Student: What surface does this nanobody cover on its target, a tetratricopeptide repeat protein from Campylobacter?

Target: MRKILAVSLLCAARAMFGASADEIYAAAQATKAKGDLAGALGGFEKACEASHADACRRAGLAYDYGMGATQDYAKAAKFYEKSCELSDANGCSNLADVYGAGRGVERSEQKSFELFNKSCEMGSSGGCYGLAGLYESGKGAEKSNEQAAKFYKKSCELGLDLGCEKAK

Starting nanobody: QVQLQESGGGLVQAGGSLRLSCAASGSIFFIYNMGWYRQAPGKQREFVAISIEDETFYAGSVKGRFTISRDNAKNTVYLQMNSLEPEDTAVYYCNVDRIGGQYWGQGTQVTVSA

Backbone model:
Amino acid sequence: MRKILAVSLLCAARAMFGASADEIYAAAQATKAKGDLAGALGGFEKACEASHADACRRAGLAYDYGMGATQDYAKAAKFYEKSCELSDANGCSNLADVYGAGRGVERSEQKSFELFNKSCEMGSSGGCYGLAGLYESGKGAEKSNEQAAKFYKKSCELGLDLGCEKAK
Amino acid sequence: QVQLQESGGGLVQAGGSLRLSCAASGSIFFIYNMGWYRQAPGKQREFVAISIEDETFYAGSVKGRFTISRDNAKNTVYLQMNSLEPEDTAVYYCNVDRIGGQYWGQGTQVTVSA
Repeated sequence: MRKILAVSLLCAARAMFGASADEIYAAAQATKAKGDLAGALGGFEKACEASHADACRRAGLAYDYGMGATQDYAKAAKFYEKSCELSDANGCSNLADVYGAGRGVERSEQKSFELFNKSCEMGSSGGCYGLAGLYESGKGAEKSNEQAAKFYKKSCELGLDLGCEKAK
Repeated sequence: QVQLQESGGGLVQAGGSLRLSCAASGSIFFIYNMGWYRQAPGKQREFVAISIEDETFYAGSVKGRFTISRDNAKNTVYLQMNSLEPEDTAVYYCNVDRIGGQYWGQGTQVTVSA
């Protein structure tokens, strides 16, 4: 009886206030797991509108790579920007990538560097990896093999195997 | 300059298998995301499979039949294609993403006869 009552109250609260951003995101992930990439994208977009930062990033990935939708670099960049604005470290790393390449935005090595640096400070292993690459190549910052090695090592410590290979 | 070389295409009968390879070469190249796309004559290029970090994605039409894998030490991505159907006939393109851009291979022809 207590378990049934608790479940009933949860269901009623959900019906009264609608699904949370996290619930919408989880449903989109389940749809993706079934192989319905177009349906998943619709769910990620809905969760992104509800300010779910990773949903914004995953919508960006879908448009960037044409997963469940026609490839659209401008839409991808817009979704990555929103993800980064919502403080998703990996969204900032994705946005840095598109600025470095000029994909859906005007190319800017300066913005790419700034976004990789922000992403790395926020704890993204991909952000640190990208920042290291810019130091190694001298793009957006003065070339520095010392700084590159530092940030490849940090990327490794944050769990990216590619960073570990570069730090050796 | 980064170059991508696809191989492993060819002619196969329906129900058969092929394994595609795409090796990246050139200056220092760090594969971040690697994928496969295909284009049949007169059609737009379509997504097939991609490896993004630790996660893989498949088009619904190939899920369960195709498997993407990668060997980071060799900068190589693979596509194992099983239970091939005539509808899988296309030029298959490797795509890799690195800092500052996406790169495309020249393509390898896969032809599946009935």

Tutor: It lies across several helices and their connecting loops, from the target's K32 past Y65 and R103 to Y129 and L162. Every structure here is a prediction, and every binding outcome is inferred from those structures, never measured. Numbering is sequential along each chain, not an antibody scheme.

Student: Taking the starting nanobody as the parent, what about Y to V at position 32, I to V at 52 and F to Q at 57?

Tutor: Predicted binding is much weaker. In CDR1, V32 loses tyrosine's faint contacts. In CDR2, V52 keeps the target's L61 and Y65 but loses M67, while Q57 still meets K32 and M67. Reduced hydrophobic bulk may be responsible.

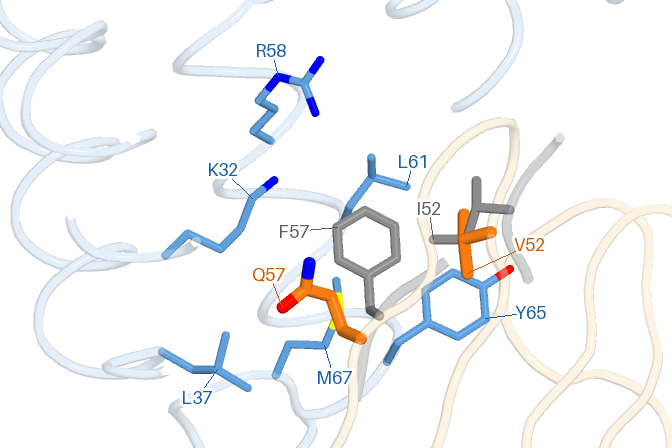
F to Q at 57 and I to V at 52 near K32, Y65 and M67, with old side chains gray, new ones orange and target residues blue. Throughout, dashed lines are the polar contacts of just the one model drawn; some don't hold up in repeat predictions, and the text doesn't count them.

Student: And Y to M at 32, I to L at 99 and Q to E at 102?

Tutor: Predicted binding is essentially unchanged. M32 makes no lasting contact. In CDR3, L99 keeps the target's F116, trading Y129 and G130 for L134. E102 retains the hydrogen bond to Y73 but leaves R103.

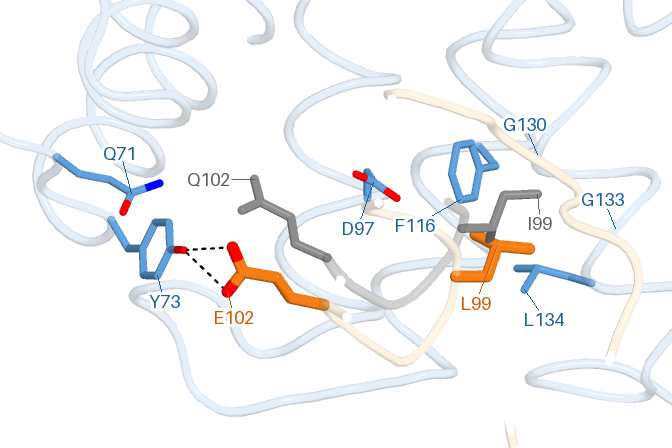
I to L at 99 and Q to E at 102 beside the target's Y73, F116 and L134.

Student: I to V at 99, with Q to K at 102?

Tutor: The variant is expected to bind about like the parent. The shorter V99 keeps only the target's F116. K102 forms a salt bridge with D64 but sits near the positive R103, which loses its bridge to the binder's D97. Gains and losses may cancel.

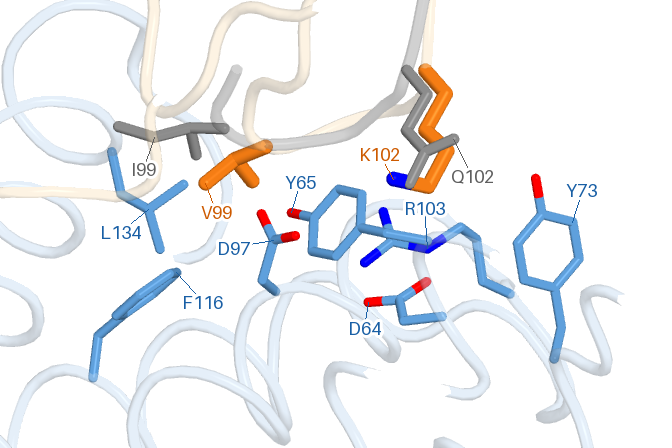
Q to K at 102 and I to V at 99 near the target's D64, R103 and F116.

Student: F to V at 30, I to A at 31 and A to V at 59?

Tutor: Predicted binding holds level. V30 gains a backbone hydrogen bond to the target's Y129 and rests against L162. Positions 31 and 59 remain marginal contacts.

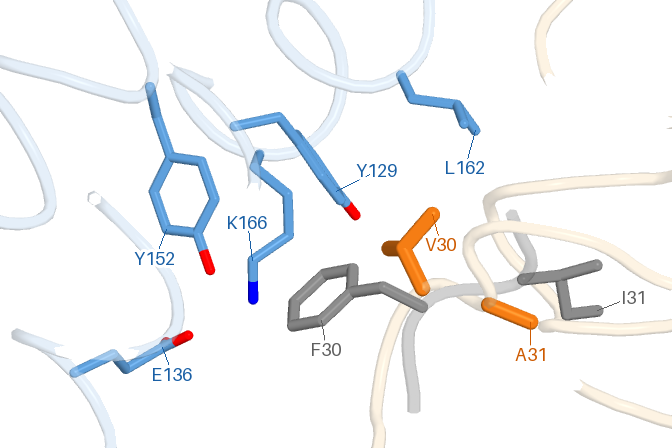
F to V at 30 and I to A at 31 by the target's Y129 and L162.

Student: I to Y at 31, A to F at 59 and D to V at 97?

Tutor: This is predicted to diminish binding. Y31 settles against the target's Y129, and F59 finds no stable partner. V97 touches Y65, but its nonpolar side chain cannot keep aspartate's hydrogen bond there or its salt bridge to R103, a possible cost.

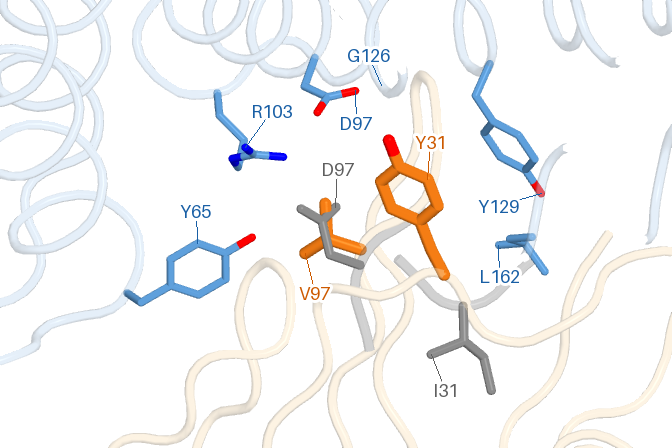
D to V at 97 and I to Y at 31 near the target's Y65, R103 and Y129.

Student: F to Y at 30, with G to S at 101?

Tutor: That is expected to be a weaker binder. Position 30 grazes the target's L162 instead of Y129, and S101 loses glancing contacts with A101 and R103. Such small shifts don't explain the result.

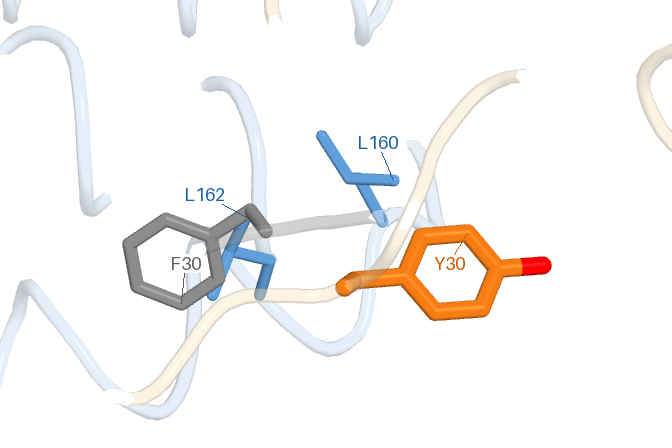
F to Y at 30 near the target's L160 and L162, with the old binder overlaid on the new pose.

Student: F to W at 30, D to E at 97 and G to Q at 100?

Tutor: Predicted binding is weaker. W30 lies against the target's Y129 and G133, while Q100 makes only light contacts. E97 preserves the bonds to Y65 and R103, but its charge now approaches the target's D64, which may repel it.

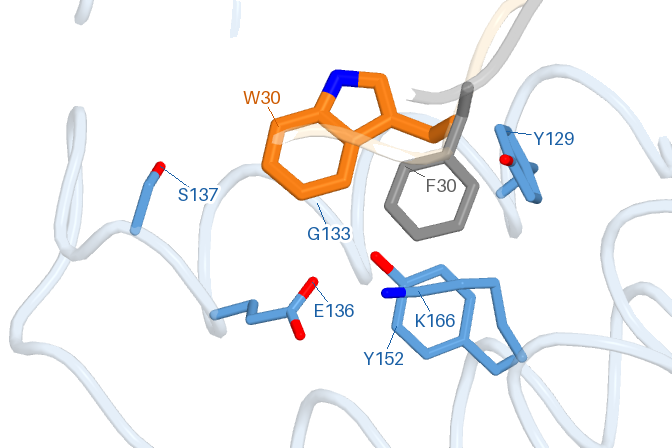
F to W at 30 beside the target's Y129 and G133.

Student: F to T at 30, A to L at 59 and G to R at 100?

Tutor: Little difference in binding is predicted. T30 only skims the target, and L59 has no steady partner. R100 reaches the target's L134 and K139 and forms a salt bridge with E109, perhaps offset by the positive R107 nearby.

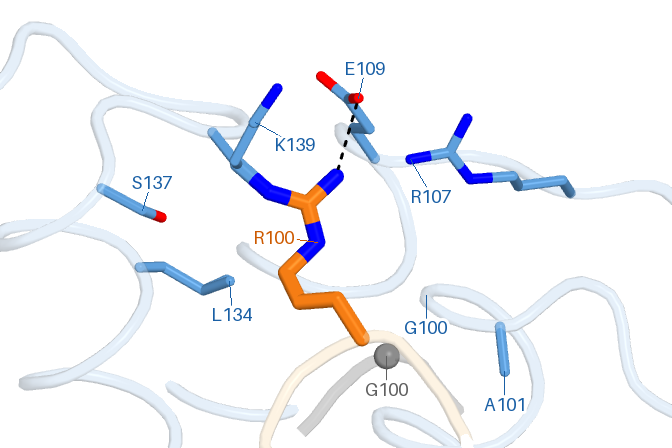
G to R at 100 among the target's R107, E109, L134 and K139.

Student: F to S at 29, with Q to R at 102?

Tutor: The pair is predicted to boost binding and becomes the parent. S29 brushes the target's E136 and K166. R102 gives up the Y73 hydrogen bond for a salt bridge with D64 and hydrogen bonds to D64's backbone and Y65, though the binder's D97 loses its bridge to R103. Arginine's branched tip can bond in more directions than lysine's, which may help, but its effect isn't isolated.

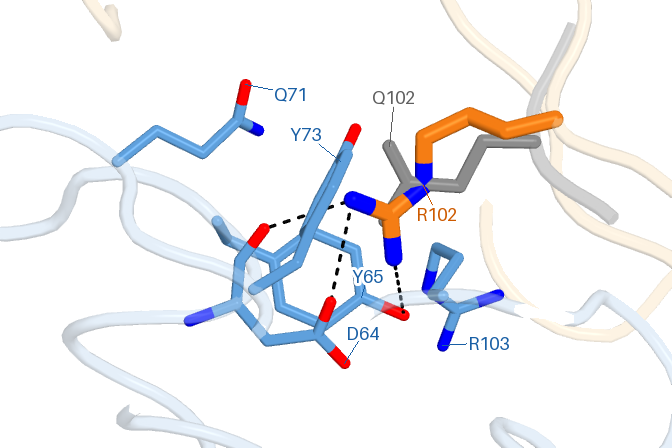
Q to R at 102 near the target's D64, Y65, Y73 and R103.

Student: I to L at 28, I to L at 52 and F to D at 57?

Tutor: Predicted binding is stronger, so all three carry forward. L28 stays off the target, and L52 touches L61 and Y65 only lightly. D57 keeps phenylalanine's contacts with K32 and M67 and adds a salt bridge to K32, the likeliest source of the gain.

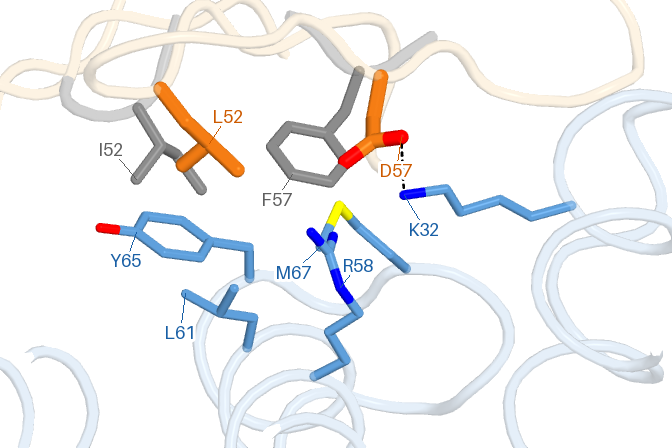
F to D at 57 and I to L at 52 by the target's K32, L61, Y65 and M67.

Student: I to W at 31, D to Y at 57 and D to Y at 97?

Tutor: These are predicted to diminish binding. W31 just grazes the target's L162. Y57 exchanges the K32 salt bridge for a hydrogen bond to R58, and Y97 still meets Y65 without hydrogen bonding to it. Lost charge pairing or added bulk could be responsible.

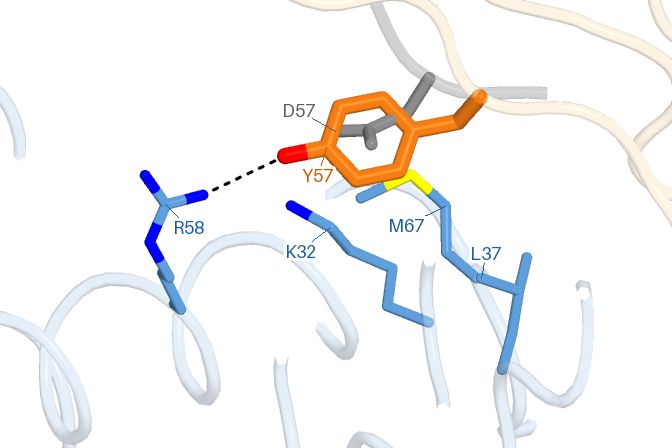
D to Y at 57 near the target's K32, R58 and M67.

Student: L to N at 52, Y to W at 58 and N to S at 95?

Tutor: The result is expected to be a weaker binder. N52 and S95 both lose light contact with the target's Y65, and N52 also leaves L61. W58 skims L37 as tyrosine does. A polar residue may suit the hydrophobic spot at 52 poorly, but the evidence is thin.

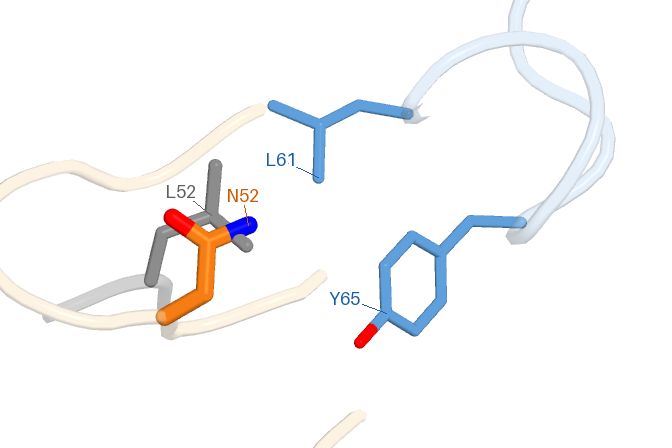
L to N at 52 beside the target's L61 and Y65.

Student: F to S at 30, N to R at 33 and D to A at 97?

Tutor: Together they are predicted to boost binding, giving a new parent. S30 makes lighter contacts than phenylalanine. R33 keeps the hydrogen bond to the target's Y65 and reaches N94 for another. A97 loses its bond to Y65, but also removes a negative charge near the target's own D97, which now bonds to the backbone of the binder's G100. Valine and tyrosine also remove that charge, so small size or the accompanying changes may matter.

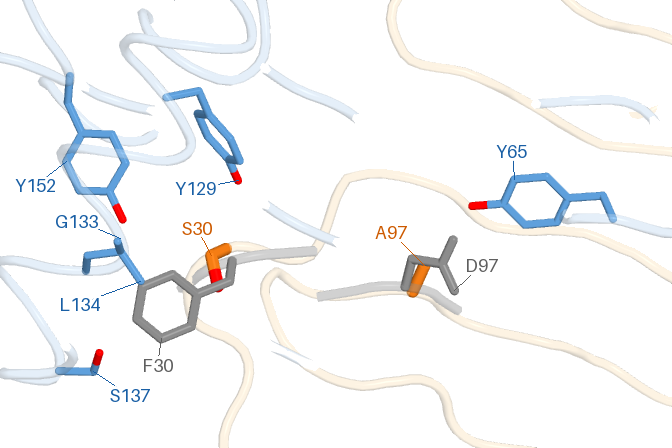
F to S at 30 and D to A at 97 near the target's Y65, Y129 and G133.

Student: G to N at 100, with R to M at 102?

Tutor: Predicted binding stays about the same. N100 keeps the backbone bond to the target's D97 and adds a hydrogen bond to S112. M102 loses arginine's polar bonds but still lies against Y65 and R103, without like-charge repulsion. The D64 salt bridge therefore seems dispensable here.

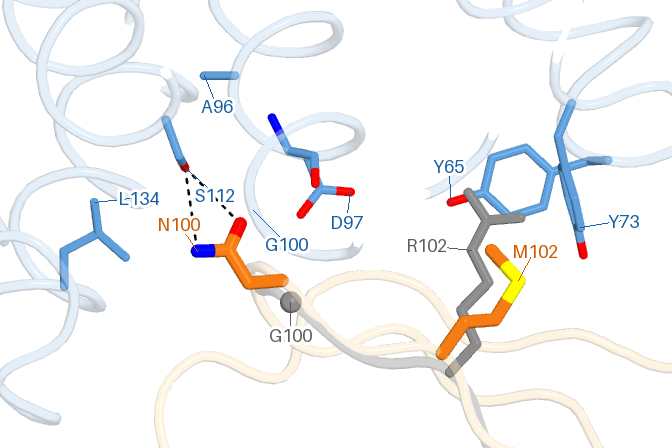
R to M at 102 and G to N at 100 near the target's Y65, D97 and S112.

Student: I to A at 31, with R to K at 98?

Tutor: No real shift in binding is predicted. The backbone hydrogen bond to the target's Y129 passes from position 31 to S30, and K98, like arginine, hardly reaches the target's D97.

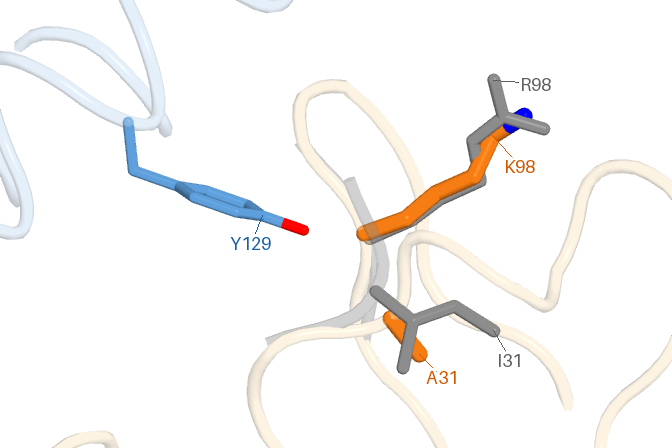
I to A at 31 and R to K at 98, with the target's Y129.

Student: Which design comes out best overall?

Tutor: The last parent, carrying L28, S29, S30, R33, L52, D57, A97 and R102. Its predicted binding is much stronger than the starting nanobody's, and its interface is modelled confidently.

Final nanobody: QVQLQESGGGLVQAGGSLRLSCAASGSLSSIYRMGWYRQAPGKQREFVAISLEDETDYAGSVKGRFTISRDNAKNTVYLQMNSLEPEDTAVYYCNVARIGGRYWGQGTQVTVSA

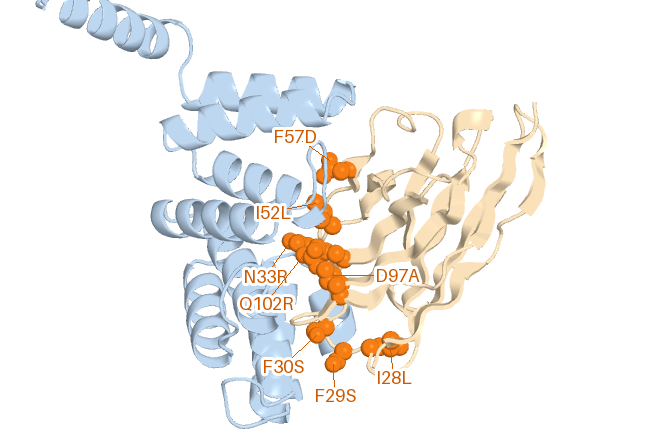
The final complex, with the target pale blue, the binder pale orange and changed side chains as orange spheres.

Student: So what does this target want from a binder?

Tutor: The predictions favor surrounding the target's Y65, with hydrogen bonds from the binder's R33, Y37 and R102 and hydrophobic contact from I50. They favor acids at 55 and 57 facing the target's K32, with E55 also reaching R58. The binder's F47 covers L37 and M67, its Y32 meets the target's D97 and Y129, and a branched hydrophobic residue at 99 meets F116. Long side chains suit 102, and small ones suit 30 and 97.

The predictions lean against shortening 52 or making it polar, replacing the acid at 57, and putting Y or W at 30 or 31 or anything larger than aspartate at 97. Since changes always come in groups, these preferences remain inferences.